# Mutating a nanobody against a Fibrobacter nucleotidyltransferase domain protein

The target is a polymerase beta nucleotidyltransferase domain-containing protein from Fibrobacter.

Target sequence: MVFAENILRIFRENKLLAKYRLKDVFVFGSSVRTATPNDIDLLVRDYQDYNDLLSLRKELSEKTGKSVDVVIEKFANPIILYRASKESIRVE

Starting nanobody, numbered sequentially along the chain: EVQLVESGGGLVQAGESLRLSCAASGSLSDSDEVGWYRQPPGKQREGVAAIPSGGHLLYAESVKGRFAISKANAKNTVYLQMNSLRPEDTAVYYCKVERGRREYWGQGTQVTVSS

Backbone model:
């Protein structure tokens, strides 16, 4: 079981998409490959307020015990977009 | 270890502009996240603007279109251009650098905007 499943559950149970005004969020990186990633990587299509992203990072980090990185899709480095296109799981 | 020193704060009238500078000791790299935070009187510190690793710019909703963050890695300096200032922008402004899992904060600079 990959760690991304825990991340998806936390989002669903705490309604994090609505809470932080996000629509298109993806988990990528080691969280979609292993049960024991060092970090959590999220790709977000867009955001309303930097403070929403800060609060999301804090809440998810507290609930998982892991550091959280958030990347905005339209500003993402092409290498990051390529990696996410190969391996990602959409948060519902 | 990174030491940060903010400057450029002061008292201004609403509608005026200020430019804050944050001088970093040592080299800033593109892998560092740099940002500005502020603490309004009687409120918790909040994010204002950031440049995460990868170089894209993030802003609080309340400052979009009025503030611009930038950095000059050759000068190890982060800037915040603040235009069309409002009394609600009154706060102590802090520079932050995040490197890996470590956060480094400046001492802050006071910005006061009178009506």
């Amino acid at each position: 079981m990959v760690f991304a499943e825990n991340i998806l559950r936390i989002f669903r149970e705490n309604k994090l998409l609505a809470k932080y005004r996000l629509k298109d969020v993806f988990v990528f990186g080691s969280s979609v490959r292993t049960a024991t990633p060092n970090d959590i990587d999220l790709l977000v299509r867009d955001y309303q307020d930097y403070n929403d992203l800060l609060s999301l990072r804090k809440e998810l980090s507290e609930k998982t015990g892991k550091s959280v990185d958030v990347v905005i899709e339209k500003f993402a480095n092409p290498i990051i977009l390529y990696r996410a296109s190969k391996e990602s799981i959409r948060v519902e | 270890e990174v030491q940060l020193v903010e400057s450029g704060g002061g008292l201004v009238q609403a509608g005026e502009s200020l430019r804050l500078s944050c001088a970093a000791s040592g080299s800033l790299s593109d892998s560092d996240e740099v940002g500005w935070y502020r603490q309004p009187p009687g409120k918790q510190r909040e994010g204002v603007a950031a440049i995460p690793s990868g170089g894209h710019l993030l802003y609080a909703e309340s400052v979009k279109g009025r503030f611009a963050i930038s950095k000059a890695n050759a000068k190890n300096t982060v800037y915040l251009q603040m235009n069309s200032l409002r009394p609600e922008d009154t706060a102590v402004y802090y520079c932050k650098v995040e490197r890996g899992r470590r956060e480094y904060w400046g001492q802050g600079t006071q910005v006061t905007v009178s009506s």

All structures and effects described here are computed rather than measured, and real binding may differ.

## Round 1: E33->M

Upon E33->M, the complex with the target is predicted to form far less readily. In the template, which for now is the starting nanobody, E33 of CDR1 hydrogen-bonds to target Y50 and forms a salt bridge with target R57. Methionine has no charge and is a poor hydrogen-bond partner, which probably explains why the variant finds no reliable binding position. The template keeps E33.

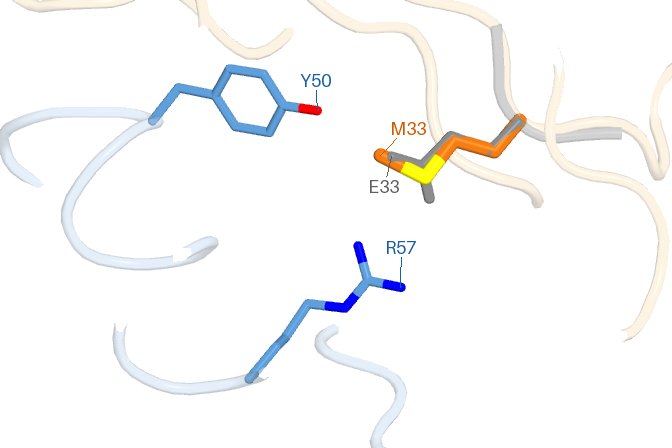
E33->M overlaid on the template's pose near target Y50 and R57, with the old side chain gray, the new one orange and target residues blue. Only one of the repeated predictions is pictured each time, with dashes for its possible hydrogen bonds; the text counts only contacts that most of the models share.

## Round 2: Y59->F

For the Y59->F variant, the predicted strength of binding stays about the same. Y59, in CDR2, makes backbone hydrogen bonds with target Y47 and Y50, and F59 preserves both. The two side chains differ only by a hydroxyl, so that group appears dispensable. With nothing gained, the template is unchanged.

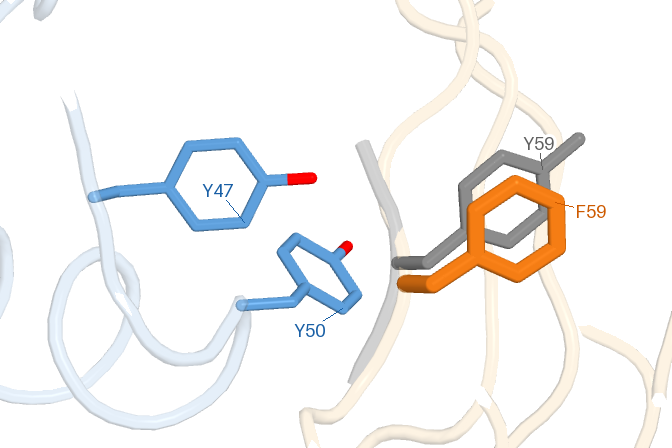
Y59->F with target Y47 and Y50.

## Round 3: Y59->M

The model suggests that Y59->M leaves affinity for the target far lower than before. Methionine has the same backbone groups with which Y59 bonds to target Y47 and Y50, yet the variant cannot be placed on the target with confidence. One possibility is that a flat, rigid ring holds this stretch of CDR2 in shape and a flexible chain does not. Y59 stays.

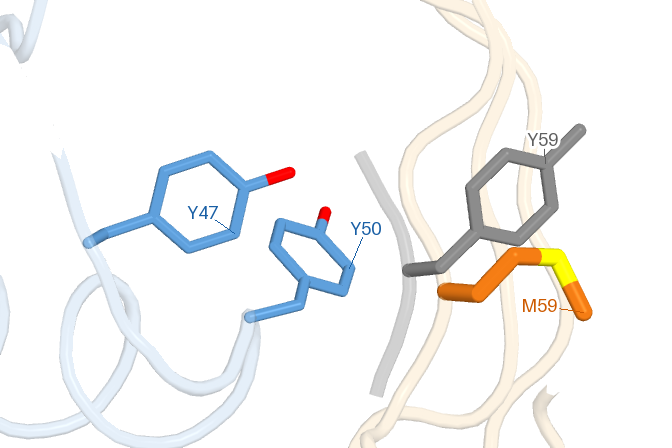
Y59->M with target Y47 and Y50.

## Round 4: Y59->N

If Y59->N goes ahead, the template is expected to remain by far the better binder. The backbone bonds to target Y47 and Y50 give way to an uncertain docking. Asparagine is polar, like the tyrosine hydroxyl, but it lacks the broad ring that may support the surrounding structure. The mutation is dropped.

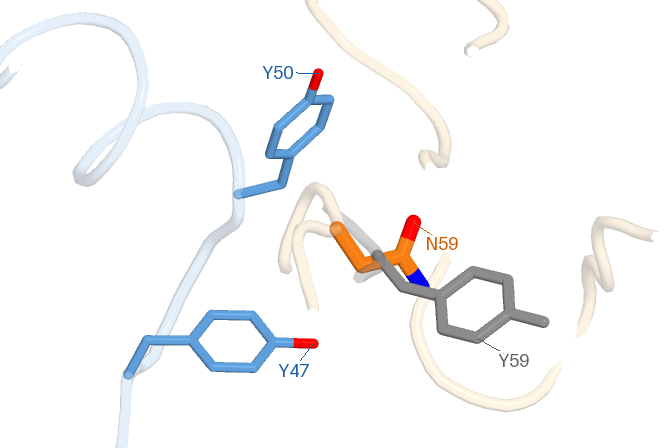
Y59->N overlaid on the template's pose, with target Y47 and Y50.

## Round 5: L58->Y

Versus the template, the L58->Y variant is predicted to be a much weaker binder. L58, in CDR2, nestles among four hydrophobic target residues: Y47, Y50, L53 and I72. With tyrosine there, no dependable arrangement of the complex emerges. A long, rigid ring with a polar tip probably fits poorly in the space that leucine fills, and L58 is retained.

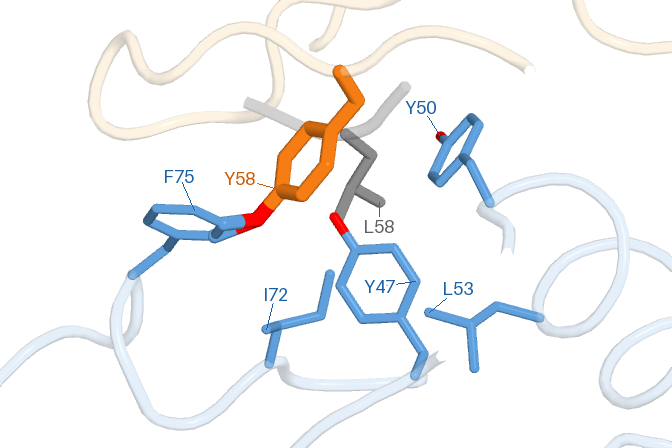
L58->Y with target Y47, Y50, L53, I72 and F75.

## Round 6: Y59->A

Per the model, binding after Y59->A moves sharply downward relative to the template. Alanine cuts the side chain back to a methyl group, and the docking that lets Y59 bond to target Y47 and Y50 is no longer well defined. This suggests that a residue can depend on its side chain even when its hydrogen bonds run through the backbone. The template is unchanged.

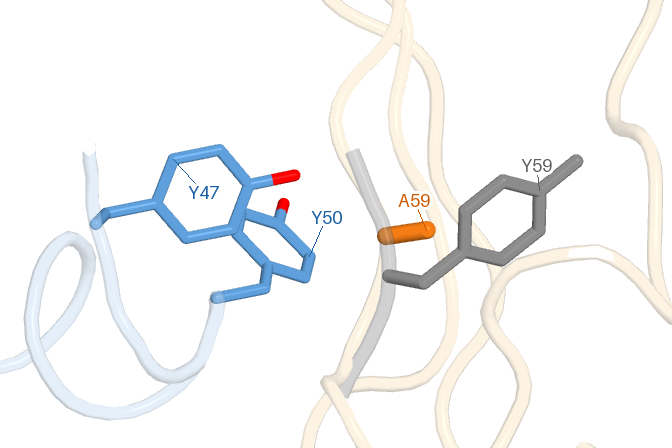
Y59->A with target Y47 and Y50.

## Round 7: R101->T

Upon R101->T, the complex is predicted to form about as readily. R101, in CDR3, only grazes target S67, and the shorter, neutral threonine makes no lasting contact. Losing both length and charge at little cost suggests that this position is peripheral. The mutation is not carried forward.

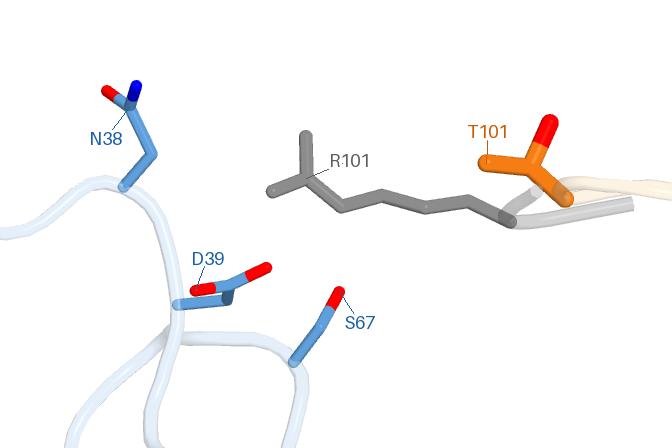
R101->T with target N38, D39 and S67.

## Round 8: Y59->R

For the Y59->R variant, the computed strength of binding shrinks greatly. Arginine is large and has a flat end group, but it is also flexible and charged, and no trustworthy complex replaces the one in which Y59 bonds to target Y47 and Y50. Bulk alone seems insufficient, since phenylalanine is the only tested substitute that holds up. Y59 remains.

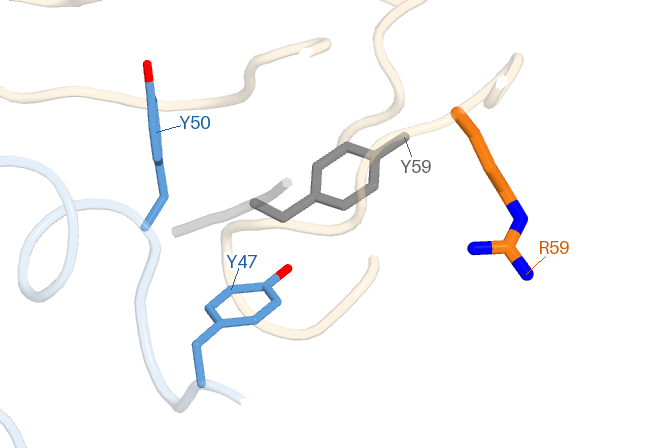
Y59->R overlaid on the template's pose, with target Y47 and Y50.

## Round 9: H56->M

The model suggests that H56->M leaves affinity lower than before. H56, in CDR2, rests against target I72 and F75. Methionine touches the same pair, while binder L58 loses its contact with target L53. These small differences do not clearly explain the decline, but a more hydrophobic side chain brings no evident benefit beside this nonpolar patch. The template keeps H56.

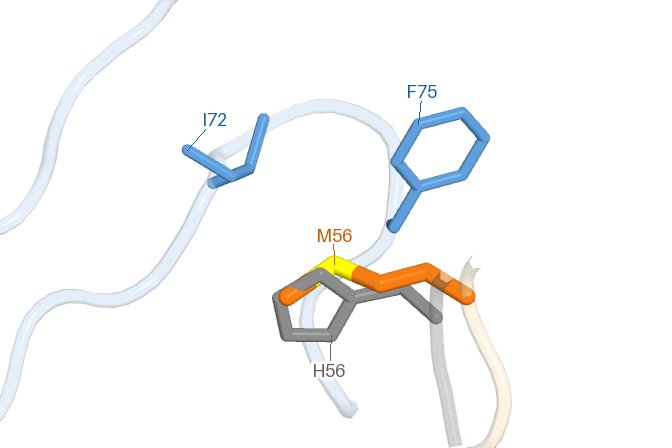
H56->M with target I72 and F75.

## Round 10: L57->H

If L57->H goes ahead, the template is expected to be outperformed as a binder. L57, in CDR2, brushes target Y47 and F75, whereas H57 brushes only Y47. Binder L58 also loses contact with target L53, so that contact appears inessential.

The contacts do not account for the gain. Histidine may suit a position at the edge of the interface better than leucine does, or it may subtly shift the loop. The L57->H variant becomes the template.

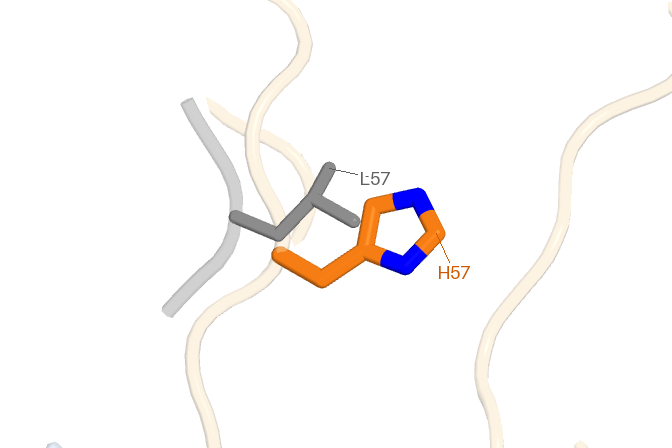
L57->H, with no target residue close enough to be drawn.

## Round 11: A50->V

Versus the new template, the A50->V variant is predicted to bind far more weakly. The methyl group of A50, in CDR2, lies against target Y50, and with valine the model cannot settle on a binding position. Valine branches right next to the backbone, so its extra methyl groups would have little freedom to avoid the tyrosine ring. A50 stays.

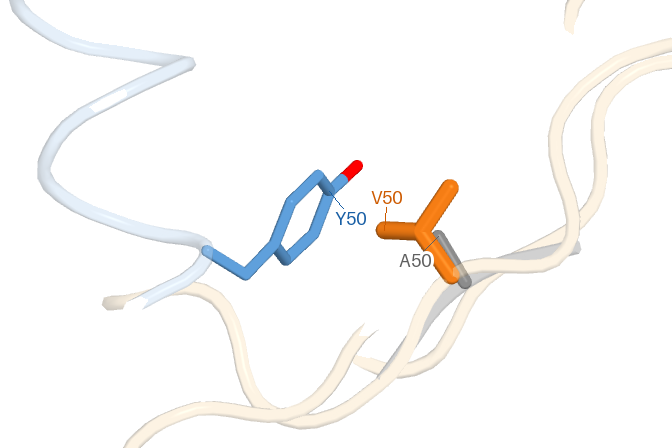
A50->V overlaid on the template's pose, with target Y50.

## Round 12: L58->V

Per the model, binding after L58->V moves downward. In the current template, L58 packs against target Y47 and Y50. Valine keeps both partners, and binder H56 picks up a contact with target I72. The contacts alone do not explain the decline, though valine is one carbon shorter and may fill the space less completely. The template keeps L58.

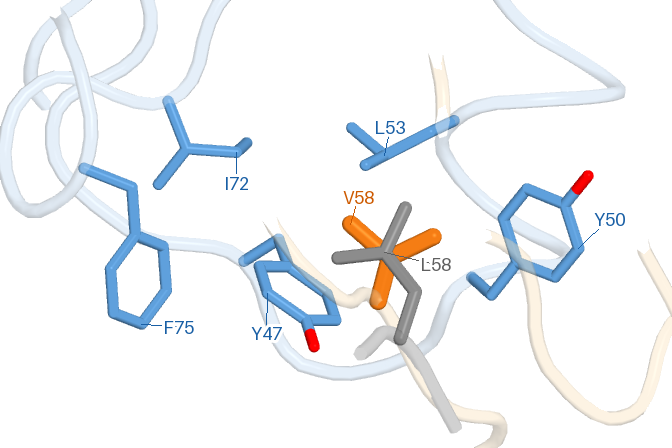
L58->V with target Y47, Y50, L53, I72 and F75.

## Round 13: G54->H

Upon G54->H, the complex is expected to form about as readily as before. Neither glycine nor histidine at this CDR2 position makes a persistent contact with the target. The loop apparently has room for a ring here but gains nothing from it, so G54 stays.

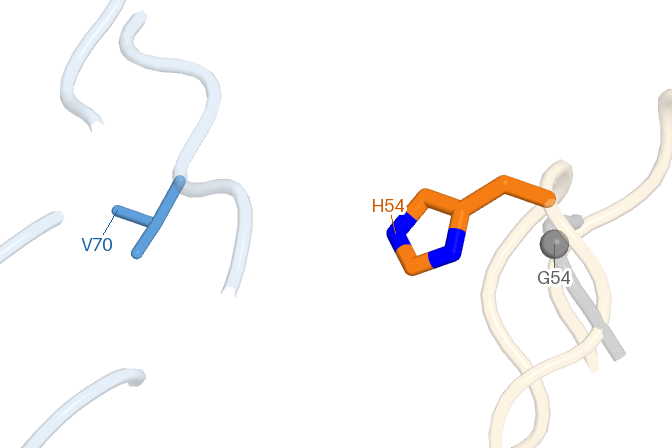
G54->H with target V70.

## Round 14: L58->N

For the L58->N variant, the modelled strength of binding falls steeply. Leucine's packing against target Y47 and Y50 gives way to a complex too uncertain to interpret. Asparagine resembles leucine in size and shape, but its amide is costly to bury without hydrogen-bond partners. Together with the tyrosine and valine variants, this suggests that the site needs both a nonpolar side chain and the right fit. L58 is kept.

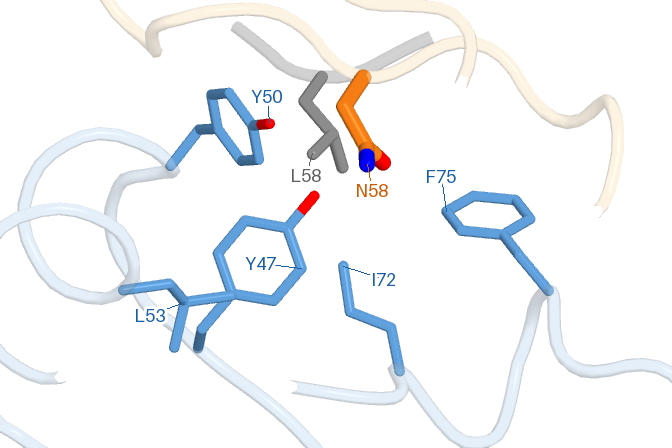
L58->N with target Y47, Y50, L53, I72 and F75.

## Round 15: H56->G

The model suggests that H56->G leaves affinity far higher than before. In the template, H56 leans on target F75. Glycine hardly touches that ring, and binder L58 now packs against it as well as against target Y47 and Y50.

Removing the side chain plausibly lets F75 meet a better hydrophobic partner, and glycine's backbone freedom may help CDR2 adjust. This would also fit the lack of benefit from methionine, which still occupies the space. The variant, carrying H57 and G56, becomes the template.

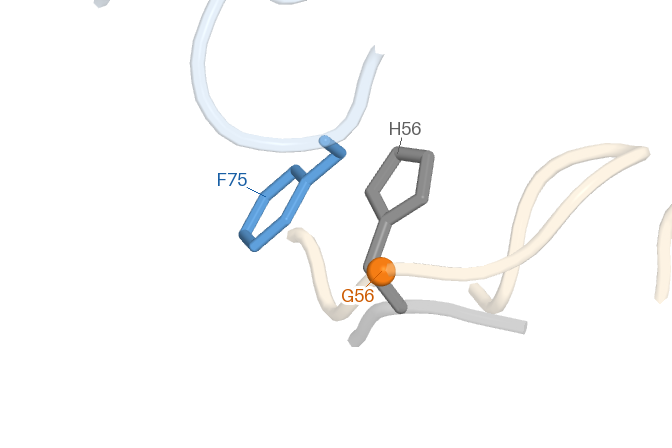
H56->G with target F75.

## Round 16: G56->S

If G56->S goes ahead, the template is predicted to remain the better binder. Serine packs against target F75, which glycine only skims, and binder L58 loses its hold on that ring. Binder E33 regains its salt bridge with target R57, absent in the current template, but this evidently does not compensate. Even a small side chain seems to interfere with the packing between L58 and F75, so G56 stays.

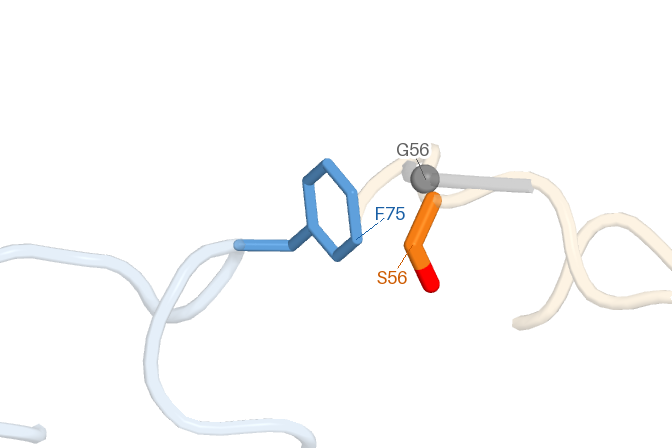
G56->S with target F75.

## Round 17: A50->M

Versus the template, the A50->M variant is probably the weaker binder, according to the model. Methionine packs against target Y50 as alanine does, and binder L58 gains a contact with target I72. However, binder E33 loses its hydrogen bond to target Y50, which suggests that the larger side chain disturbs the tyrosine's surroundings. Methionine can bend away from crowding, which may be why it costs less than valine does. A50 is retained.

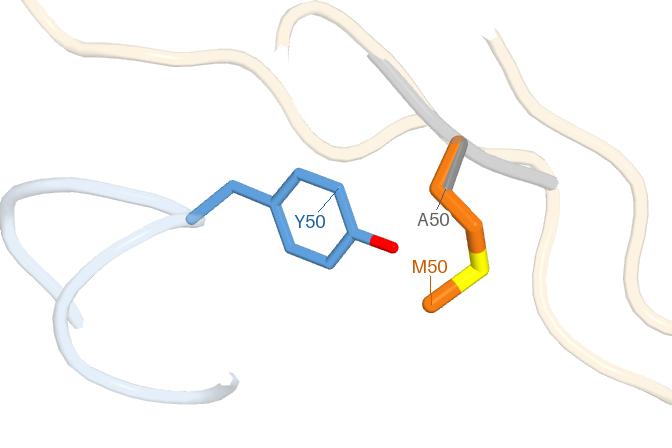
A50->M with target Y50.

## The resulting nanobody

The best design overall carries L57->H and H56->G. It is predicted to bind far better than the starting nanobody, with a confidently modelled interface.

Final sequence: EVQLVESGGGLVQAGESLRLSCAASGSLSDSDEVGWYRQPPGKQREGVAAIPSGGGHLYAESVKGRFAISKANAKNTVYLQMNSLRPEDTAVYYCKVERGRREYWGQGTQVTVSS

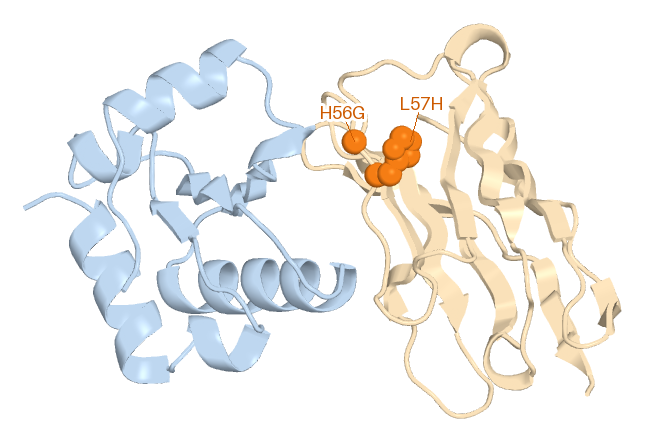
The whole final complex, with the target pale blue, the binder pale orange and the mutated positions as orange spheres.

## What this target wants from a binder

The predictions favor a binder built around target Y50, which lies in a helix. Binder A50 and L58 pack against it, while E33, Y37 and the backbone of Y59 hydrogen-bond to it. Position 50 does best with the small alanine, and position 33 with glutamate rather than methionine. Position 59 appears to need an aromatic ring, either tyrosine or phenylalanine.

At position 58, the predictions favor leucine, in contact with target Y47, Y50 and F75. Glycine at 56 seems to make room for the F75 contact. Histidine is preferred to leucine at 57 for reasons the contacts leave open, while positions 54 and 101 tolerate the substitutions tried.

Several other binder residues contribute contacts, though none is tested by mutation. In the framework, Y37 packs against target L54, G47 makes a backbone hydrogen bond with target N51, and K64 engages target Y47 and the backbone of Q48. Framework E61 forms a salt bridge with target R21 and contacts target D49 despite their like charges. In CDR3, E98 pairs with target R57.

The changes to avoid, on these predictions, are a larger side chain at 50, a polar, bulkier or shorter one at 58, a nonaromatic one at 59, loss of the acidic group at 33, and a side chain at 56 that competes with L58 for target F75.